Designing a nanobody against tyrosine recombinase XerC

The target is tyrosine recombinase XerC from Bacteroidota: MALKGQKTKSDYMEWDTMQTLILKLERDGEYKFAALIASGCFLGLRISDLLQLKWSDLIGQTSLTVKEKKTKKDRTLTINPQLVEIMERIYSVLEPNPEELIFVNRFGTKPISVQYVNSKLKELFTQYNIKGQYSSHFMRKTLGRRVWAMNEYSEQALIMLSYLFGHSSIQTTKTYLGIREQEISNLYLSV

The starting nanobody, numbered sequentially like the target, is: EVQLVESGGGLVQPGRSLTLSCAASGSVSDGYLVGWYRQAPGKQRELVAAIYRRRTYYADSVKGRFTISRDNAKNSIYLQMNSLRPEDTALYYCARKGNGPRDYDYWGQGTQVTVSS

A model of the two together, with the target as the first chain:
């Protein structure tokens, strides 16, 4: 009998599924959303901060400093070489002005809205047969879940993630990542 | 610390060519995003061309006429400007974007290009 409690909630994506989705989006010419999902999942920024990034913030860079809109605090992130590779592939195809926003509206005047992102993600996930309900938060949660898994699902990893996400407690982080709900479901299934 | 020194500007007739050079005292190797910018009187500075590794960007106004290149052996960046027009008149700067938290952006002082008959 398969254990169904190990399936993900709609608020994060399995890492391999996310990587496969990025490649499919690139194959099909959906470069803006391939870049959005890649940068969102590797950087763990809130969507409002992610949408302000320029190409030059990522191309040729090993770190990124962002003043977060919600907290007003500076945050320095390490840019994973895997993200650099993905963004460089997309950069070579789009040949954009490196000083322009990555996620710009069709007129080139403003970042795309969070509402548009949510709408487009729903459309794309239906098109690529990705089950569940996702918000723009899924990318940050996907990073959190990956870090936790790569650190053997440890409480120490959750402590570090609470600092990364600016959470006041590990319990906030567990709730944010859907870990509490998964633990409860697993209790029912273990009988 | 990196210093960038532009040269090759001057007064030229429309339709002629110029090559701008940017000599660097530090690295402008393939791992750096480097570019040429220009500023005409009364206008904002604009990016004209950029190069990162083998990928290039050109502003629409210069595409097909200008070519950016990098010579790692000479630690230099070039802008070949063909079929020059009066609207290309500007002060031209080279710039290198930093790579990492302690690697600053650097700018040259600029070289003037004037296209006039």
């Amino acid at each position: 009998m398969a254990l169904k409690g190990q399936k993900t909630k709609s608020d994060y994506m399995e890492w391999d599924t996310m990587q496969t989705l990025i490649l499919k989006l690139e194959r099909d010419g959906e470069y803006k959303f391939a870049a959005l999902i890649a940068s969102g999942c590797f950087l763990g920024l809130r969507i409002s901060d992610l949408l302000q990034l320029k190409w030059s913030d990522l191309i040729g860079q090993t770190s990124l400093t962002v003043k977060e809109k919600k907290t007003k605090k500076d945050r320095t992130l390490t840019i994973n070489p895997q993200l650099v590779e993905i963004m460089e592939r997309i950069y070579s195809v789009l040949e954009p002005n490196p000083e322009e926003l990555i996620f710009v509206n069709r007129f080139g005047t403003k970042p795309i809205s969070v509402q548009y992102v949510n709408s487009k993600l729903k459309e794309l996930f239906t098109q690529y047969n990705i089950k569940g309900q996702y918000s723009s938060h899924f990318m940050r949660k996907t990073l959190g879940r990956r870090v936790w898994a790569m650190n053997e699902y440890s409480e120490q990893a959750l402590i570090m993630l609470s600092y990364l996400f600016g959470h006041s407690s590990i319990q906030t982080t567990k709730t944010y990542l859907g870990i509490r709900e998964q633990e409860i479901s697993n209790l029912y299934l273990s009988v | 610390e990196v210093q960038l020194v532009e040269s090759g500007g001057g007064l030229v007739q429309p339709g002629r060519s110029l090559t701008l050079s940017c000599a660097a005292s530090g690295s402008v190797s393939d791992g750096y995003l480097v570019g040429w910018y220009r500023q005409a009187p009364g206008k904002q500075r604009e990016l004209v061309a950029a190069i990162y590794r083998r990928r290039t960007y050109y502003a629409d106004s210069v595409k097909g006429r200008f070519t950016i290149s990098r010579d790692n052996a000479k630690n230099s960046i070039y802008l070949q400007m063909n079929s020059l027009r009066p609207e290309d008149t500007a002060l031209y700067y080279c710039a290198r974007k930093g790579n990492g938290p302690r690697d600053y952006d650097y700018w040259g002082q600029g070289t003037q290009v004037t296209v006039s008959s």

All structures and binding effects described here are computed, not measured.

The first variant combines Leu33Ser in the nanobody's CDR1 with Ala50Met in CDR2. Leu33 rests against the target's Ser56, and Ala50 against its Pro98. The variant ranks far worse than the start, and no reliable complex emerges. Serine may leave a gap, or methionine may crowd the proline.

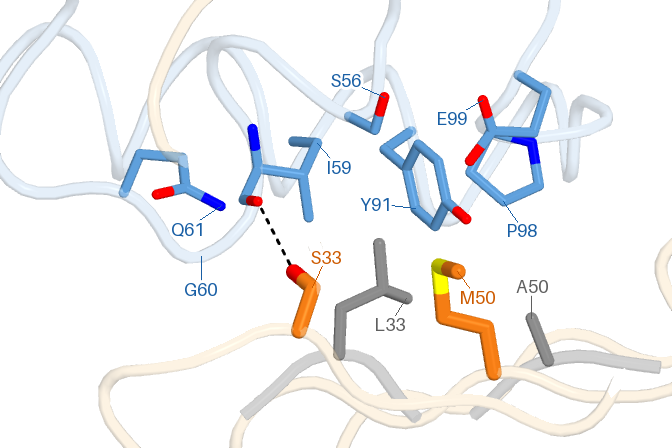
Leu33Ser and Ala50Met near target Ser56 and Pro98, with old side chains gray, new ones orange and target residues blue. Each close-up shows one of several predicted models, with close polar atoms joined by dashes; the description keeps to bonds found in a majority of the models.

Again from the start, Tyr52Leu is paired with Asn99Thr in CDR3. Tyr52 lies against target Ile59, Gly60 and Glu88 and hydrogen-bonds to that glutamate, while Asn99 grazes target Gly60, Gln61 and Thr62. Predicted binding is weaker. The new contacts are uncertain, but a branched leucine may cover this patch less well than a flat ring.

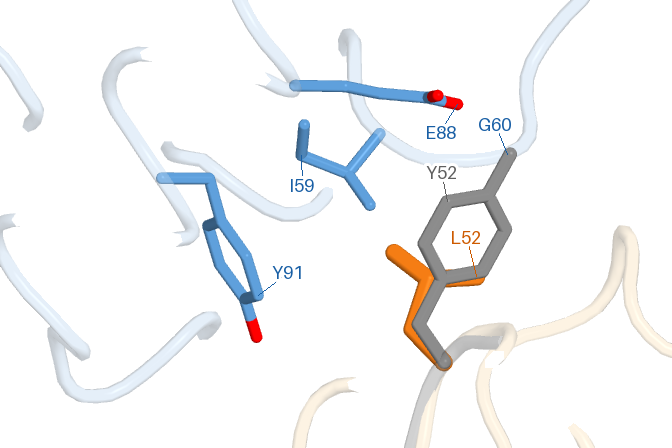
Tyr52Leu overlaid on the earlier pose, beside target Ile59, Gly60 and Glu88.

Leu33Phe and Tyr57Val replace the leucine beside target Ser56 and a tyrosine lying along the target's Pro96, Asn97 and Pro98. The calculation strongly disfavors the pair and cannot place the nanobody with confidence. Aromatic rings stack well on prolines, so valine plausibly gives up useful surface, although added bulk at position 33 could also hurt.

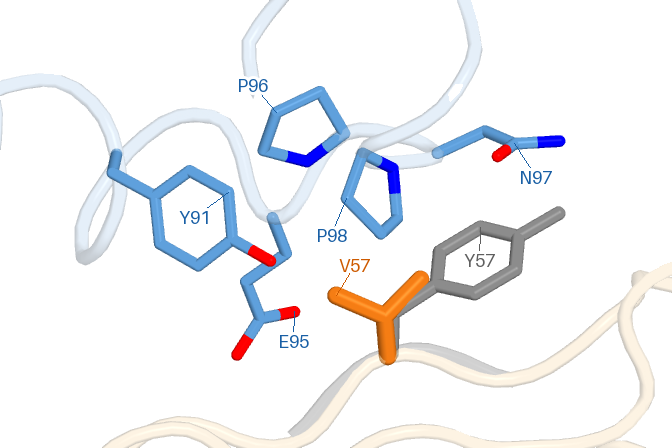
Tyr57Val overlaid on the earlier pose, beside target Pro96, Asn97 and Pro98.

Tyr52Asp and Thr56Asp alter the ring that contacts target Glu88 and a threonine that brushes target Glu95. This variant ranks far worse, with no dependable binding geometry. Each new carboxylate would lie near a glutamate, so repulsion probably compounds the loss of the ring.

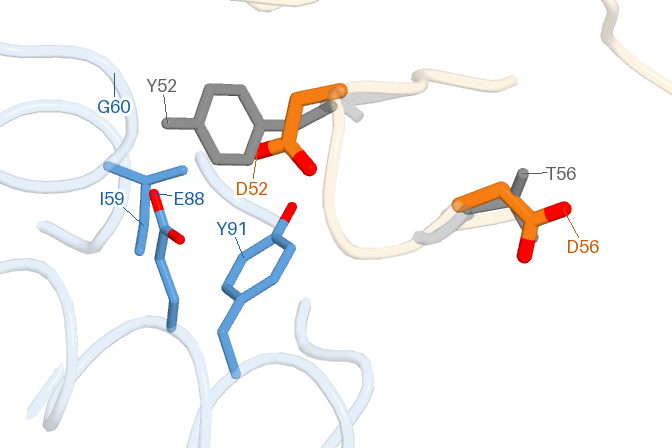
Tyr52Asp and Thr56Asp overlaid on the earlier pose, with target Ile59, Glu88 and Tyr91.

Ala50Met is next combined with Arg53Leu. Ala50 touches target Pro98, and Arg53 forms a salt bridge with target Glu88. Predicted binding is much weaker, and the complex is poorly defined. Leucine cannot keep the charge pair, and methionine may be too large; either could explain the result.

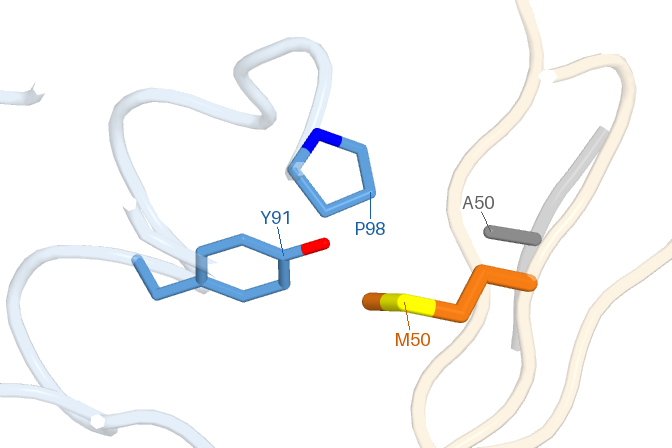
Ala50Met near target Tyr91 and Pro98.

Leu33Trp and Asn99Tyr put aromatic rings in place of the leucine on target Ser56 and the asparagine skimming target Gly60 to Thr62. The changes are predicted to impair binding greatly. No trustworthy contacts can be assigned, though tryptophan may exceed the room available at position 33.

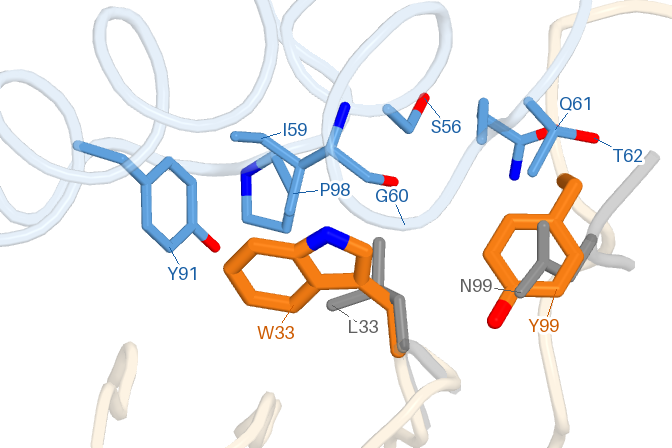
Leu33Trp and Asn99Tyr overlaid on the earlier pose, with target Ser56, Gln61 and Thr62.

Tyr52Phe removes the hydroxyl that bonds to target Glu88, and Tyr57Trp enlarges the ring along target Pro96 to Pro98. The variant ranks better and becomes the best design so far. Phe52 loses the hydrogen bond but keeps its packing and adds target Tyr91, while Trp57 covers the same loop as before. The nanobody's Arg55 leaves Tyr91 and forms a salt bridge with target Glu95. Broader aromatic packing may explain the gain, but neither change can be credited alone.

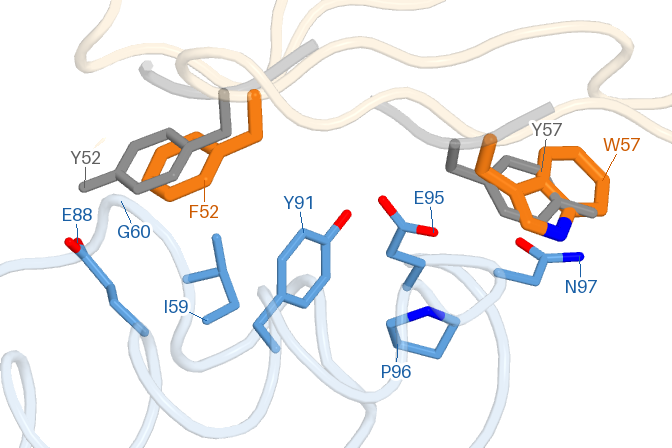
Tyr52Phe and Tyr57Trp with target Ile59, Glu88, Tyr91 and Pro96.

On this new background, Trp57His shrinks the ring on the target's proline loop, and Lys97Asn shortens a side chain resting on target Ser56. The calculation strongly disfavors the variant and leaves its placement unresolved. Histidine, smaller and more polar, probably covers the prolines poorly, and losing the lysine may add to the cost.

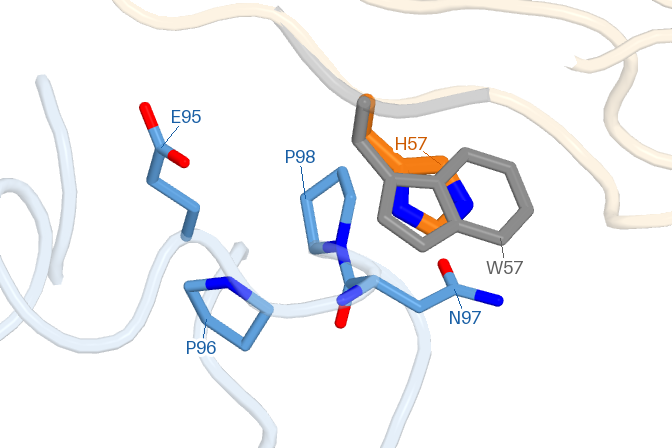
Trp57His overlaid on the earlier pose, beside target Pro96, Asn97 and Pro98.

Gly31Asp and Asn99Asp change residues with only glancing contacts, Gly31 with target Gly60 and Asn99 with target Gly60 to Thr62. Predicted binding is much weaker, and no reliable complex is found. Such light contacts do not explain the drop, though CDR1 may need glycine's small size or flexibility.

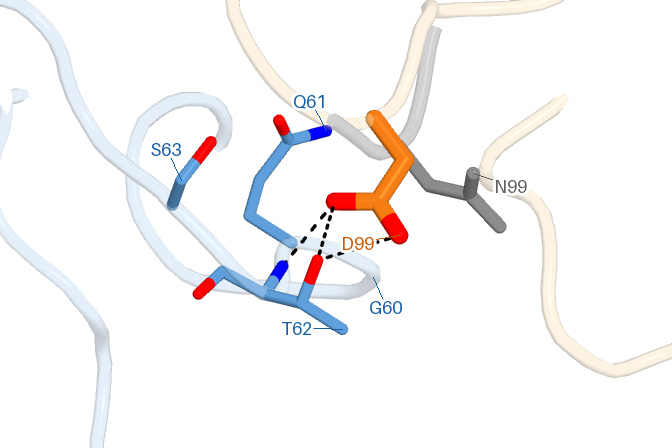
Asn99Asp near target Gly60, Gln61, Thr62 and Ser63.

Asn99Asp, beside that same target loop, is now paired with Arg54Thr, which replaces an arginine with no lasting target contact. The calculation favors this variant, and both changes are carried forward. Asp99 hydrogen-bonds through its backbone to target Thr62, Thr54 finds no steady partner, and the nanobody's Tyr37 stops packing against target Glu99. The new bond may help, although the two changes are not separated. Since Asp99 is accepted here, Gly31Asp looks the likelier cause of the preceding loss.

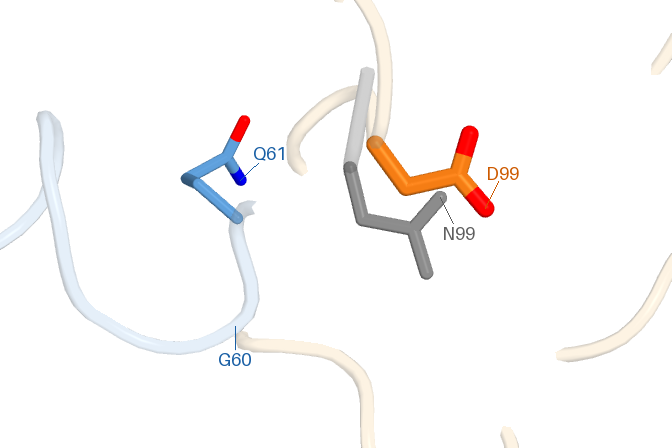
Asn99Asp beside target Gly60 and Gln61.

Lys97Gln and Gly98Ser alter the lysine on target Ser56 and a glycine whose backbone hydrogen-bonds to target Gln61. The variant ranks far worse than the best design so far, and its contacts are uncertain. CDR3 may need the positive charge, a backbone shape that glycine adopts easily, or both.

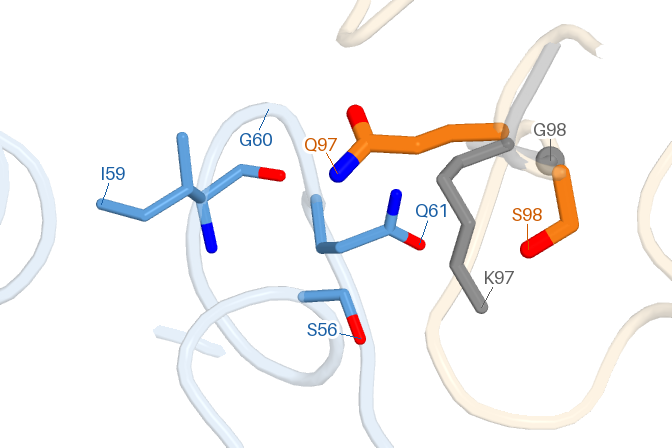
Lys97Gln and Gly98Ser overlaid on the earlier pose, near target Ser56 and Gln61.

Phe52Tyr returns a hydroxyl to the ring against target Ile59, Gly60, Glu88 and Tyr91, while Asp99Thr replaces the residue bonded to target Thr62. Predicted binding is essentially unchanged, and neither change is kept. Tyr52 adds hydrogen bonds to Glu88 and the Gly60 backbone, and Thr99 adds a backbone-to-backbone bond with Thr62. These bonds may only repay the cost of taking polar groups out of water.

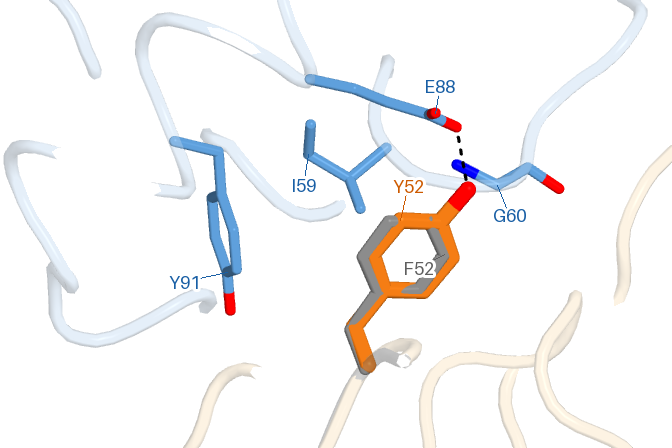
Phe52Tyr among target Ile59, Gly60, Glu88 and Tyr91.

Arg53Thr and Trp57Tyr change the arginine paired with target Glu88 and the ring on target Pro96 to Pro98. They are predicted to impair binding greatly, leaving no well-defined complex. Tyrosine served at position 57 in the starting design, so suspicion falls mainly on the lost salt bridge.

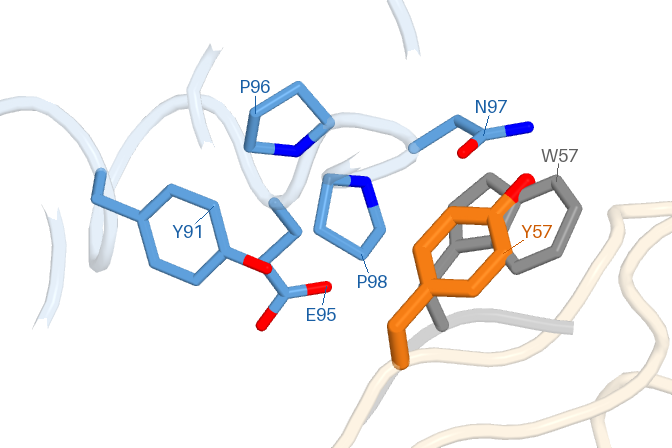
Trp57Tyr beside target Pro96, Asn97 and Pro98.

Ala50Val and Gly98Asp enlarge the alanine touching target Pro98 and the glycine bonded to target Gln61. The variant is strongly disfavored by the calculation, and its position on the target is uncertain. As with earlier changes at these sites, the close approach may leave little room for extra atoms.

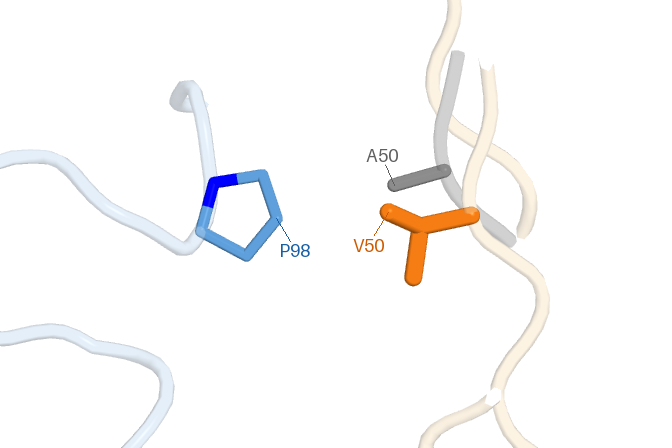
Ala50Val next to target Pro98.

In CDR3, Pro101Ser replaces a proline resting on target Ser63, and Tyr104Phe alters a ring with no stable target contact. Predicted binding is stronger, making this the best design so far. Ser101 only grazes target Gln61, but Phe104 settles against target Glu99, which loses its hydrogen bond to the nanobody's Tyr37. The nanobody's Gly100 backbone now bonds to Gln61, and its Lys97 bonds to target Ser56 while nearing the like-charged target Lys54. Together the changes appear to reseat the loop.

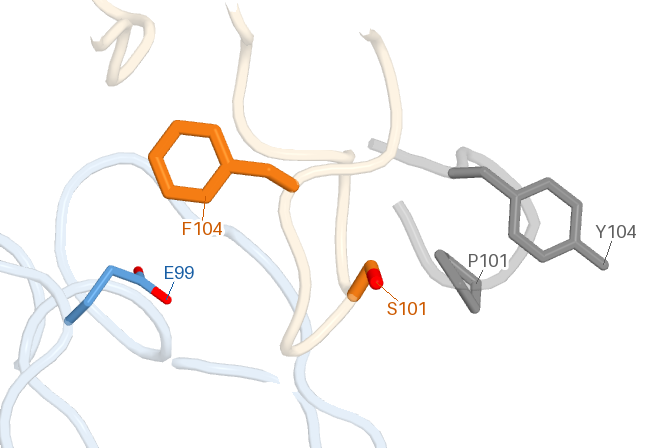
Pro101Ser and Tyr104Phe with target Glu99, the old binder overlaid on the new pose.

Leu33Ile changes a leucine now touching both target Ser56 and Pro98, and Gly100Leu replaces a glycine bonded to target Gln61. The variant ranks far worse. Ile33 keeps only Ser56, and Leu100 loses the bond, merely brushing target Ser63 and Thr65. In CDR2, Ala50 leaves Pro98, while Phe52 trades target Gly60 and Glu88 for that proline. The changes seem to shift the nanobody into a poorer fit.

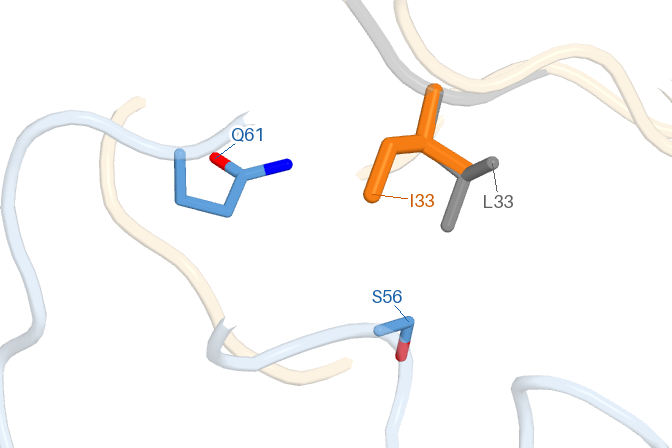
Leu33Ile near target Ser56 and Gln61, the old binder overlaid on the new pose.

Lys97Glu is paired with Arg102Lys. Lys97 contacts target Ser56, lies near target Lys54 and forms a salt bridge with target Glu99. Arg102 pairs with target Asp57, rests on target Leu64, and hydrogen-bonds to the target's Gln52 backbone and, through its own backbone, to Lys54. Predicted binding is much weaker, with no reliable complex. Glu97 probably repels Glu99, and lysine may not reproduce arginine's spread of contacts.

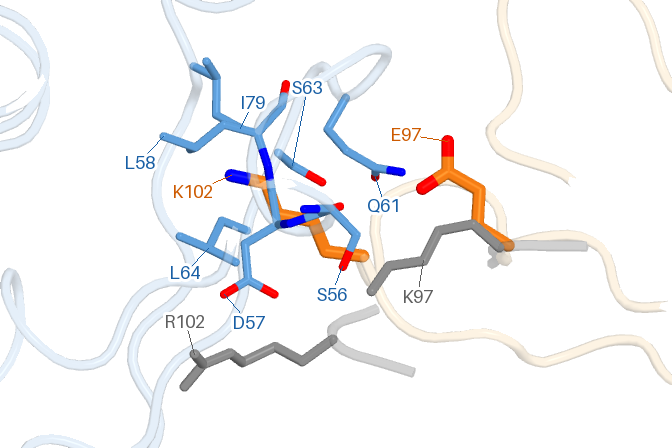
Arg102Lys and Lys97Glu overlaid on the earlier pose, near target Ser56, Asp57 and Leu64.

Leu33Asn and Arg53Phe replace the leucine on target Ser56 and Pro98 and the arginine paired with target Glu88. The variant ranks worse and is set aside. Asn33 barely reaches target Ser56 and Gln61, Phe53 lies on target Gly60, and the nanobody's Ala50 and Phe52 shift contacts as in the Leu33Ile variant. Its Arg55 takes over the salt bridge to Glu88, which may soften the loss.

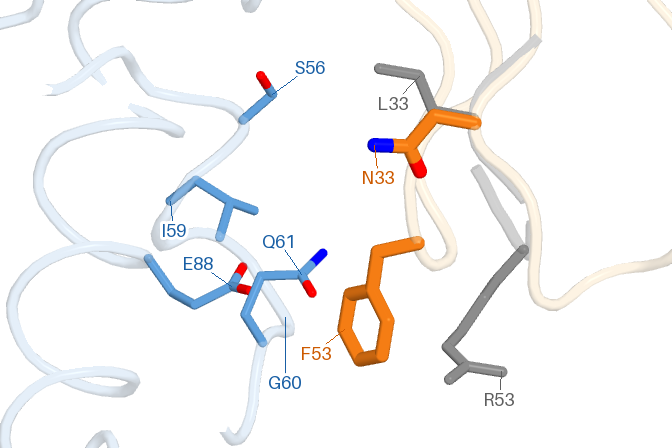
Leu33Asn and Arg53Phe near target Ser56, Gly60 and Glu88, the old binder overlaid on the new pose.

The best design overall carries Tyr52Phe, Arg54Thr, Tyr57Trp, Asn99Asp, Pro101Ser and Tyr104Phe. It ranks far better than the start and has a confidently predicted interface. Its sequence is: EVQLVESGGGLVQPGRSLTLSCAASGSVSDGYLVGWYRQAPGKQRELVAAIFRTRTWYADSVKGRFTISRDNAKNSIYLQMNSLRPEDTALYYCARKGDGSRDFDYWGQGTQVTVSS

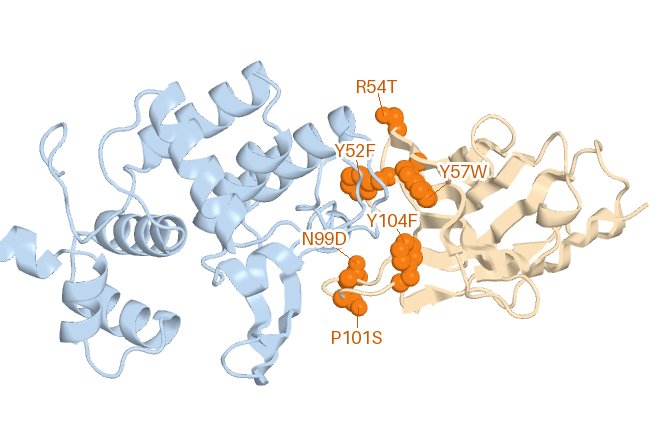
The final complex, with the target pale blue, the nanobody pale orange and side chains that differ from the start as orange spheres.

Against this target, the predictions favor aromatic residues in CDR2: phenylalanine or tyrosine at position 52 for the patch around target Ile59 and Tyr91, and a broad ring such as tryptophan at 57 for the proline loop. The nanobody's Leu33, Leu47 and small Ala50 complete the packing around target Pro98, and Phe104 lies against target Glu99. Basic residues meet the target's acids, with Arg53, Lys97 and Arg102 pairing with Glu88, Glu99 and Asp57, respectively. Glycines at 98 and 100 bring the CDR3 backbone to target Gln61.

The predictions disfavor variants that replace the nanobody's Leu33, enlarge Ala50, add side chains at glycines 31, 98 or 100, remove the rings at 52 or 57, or alter those salt-bridging residues. Positions 54, 99 and 101 appear more tolerant. Because the changes all came in pairs, each single-position preference remains an inference.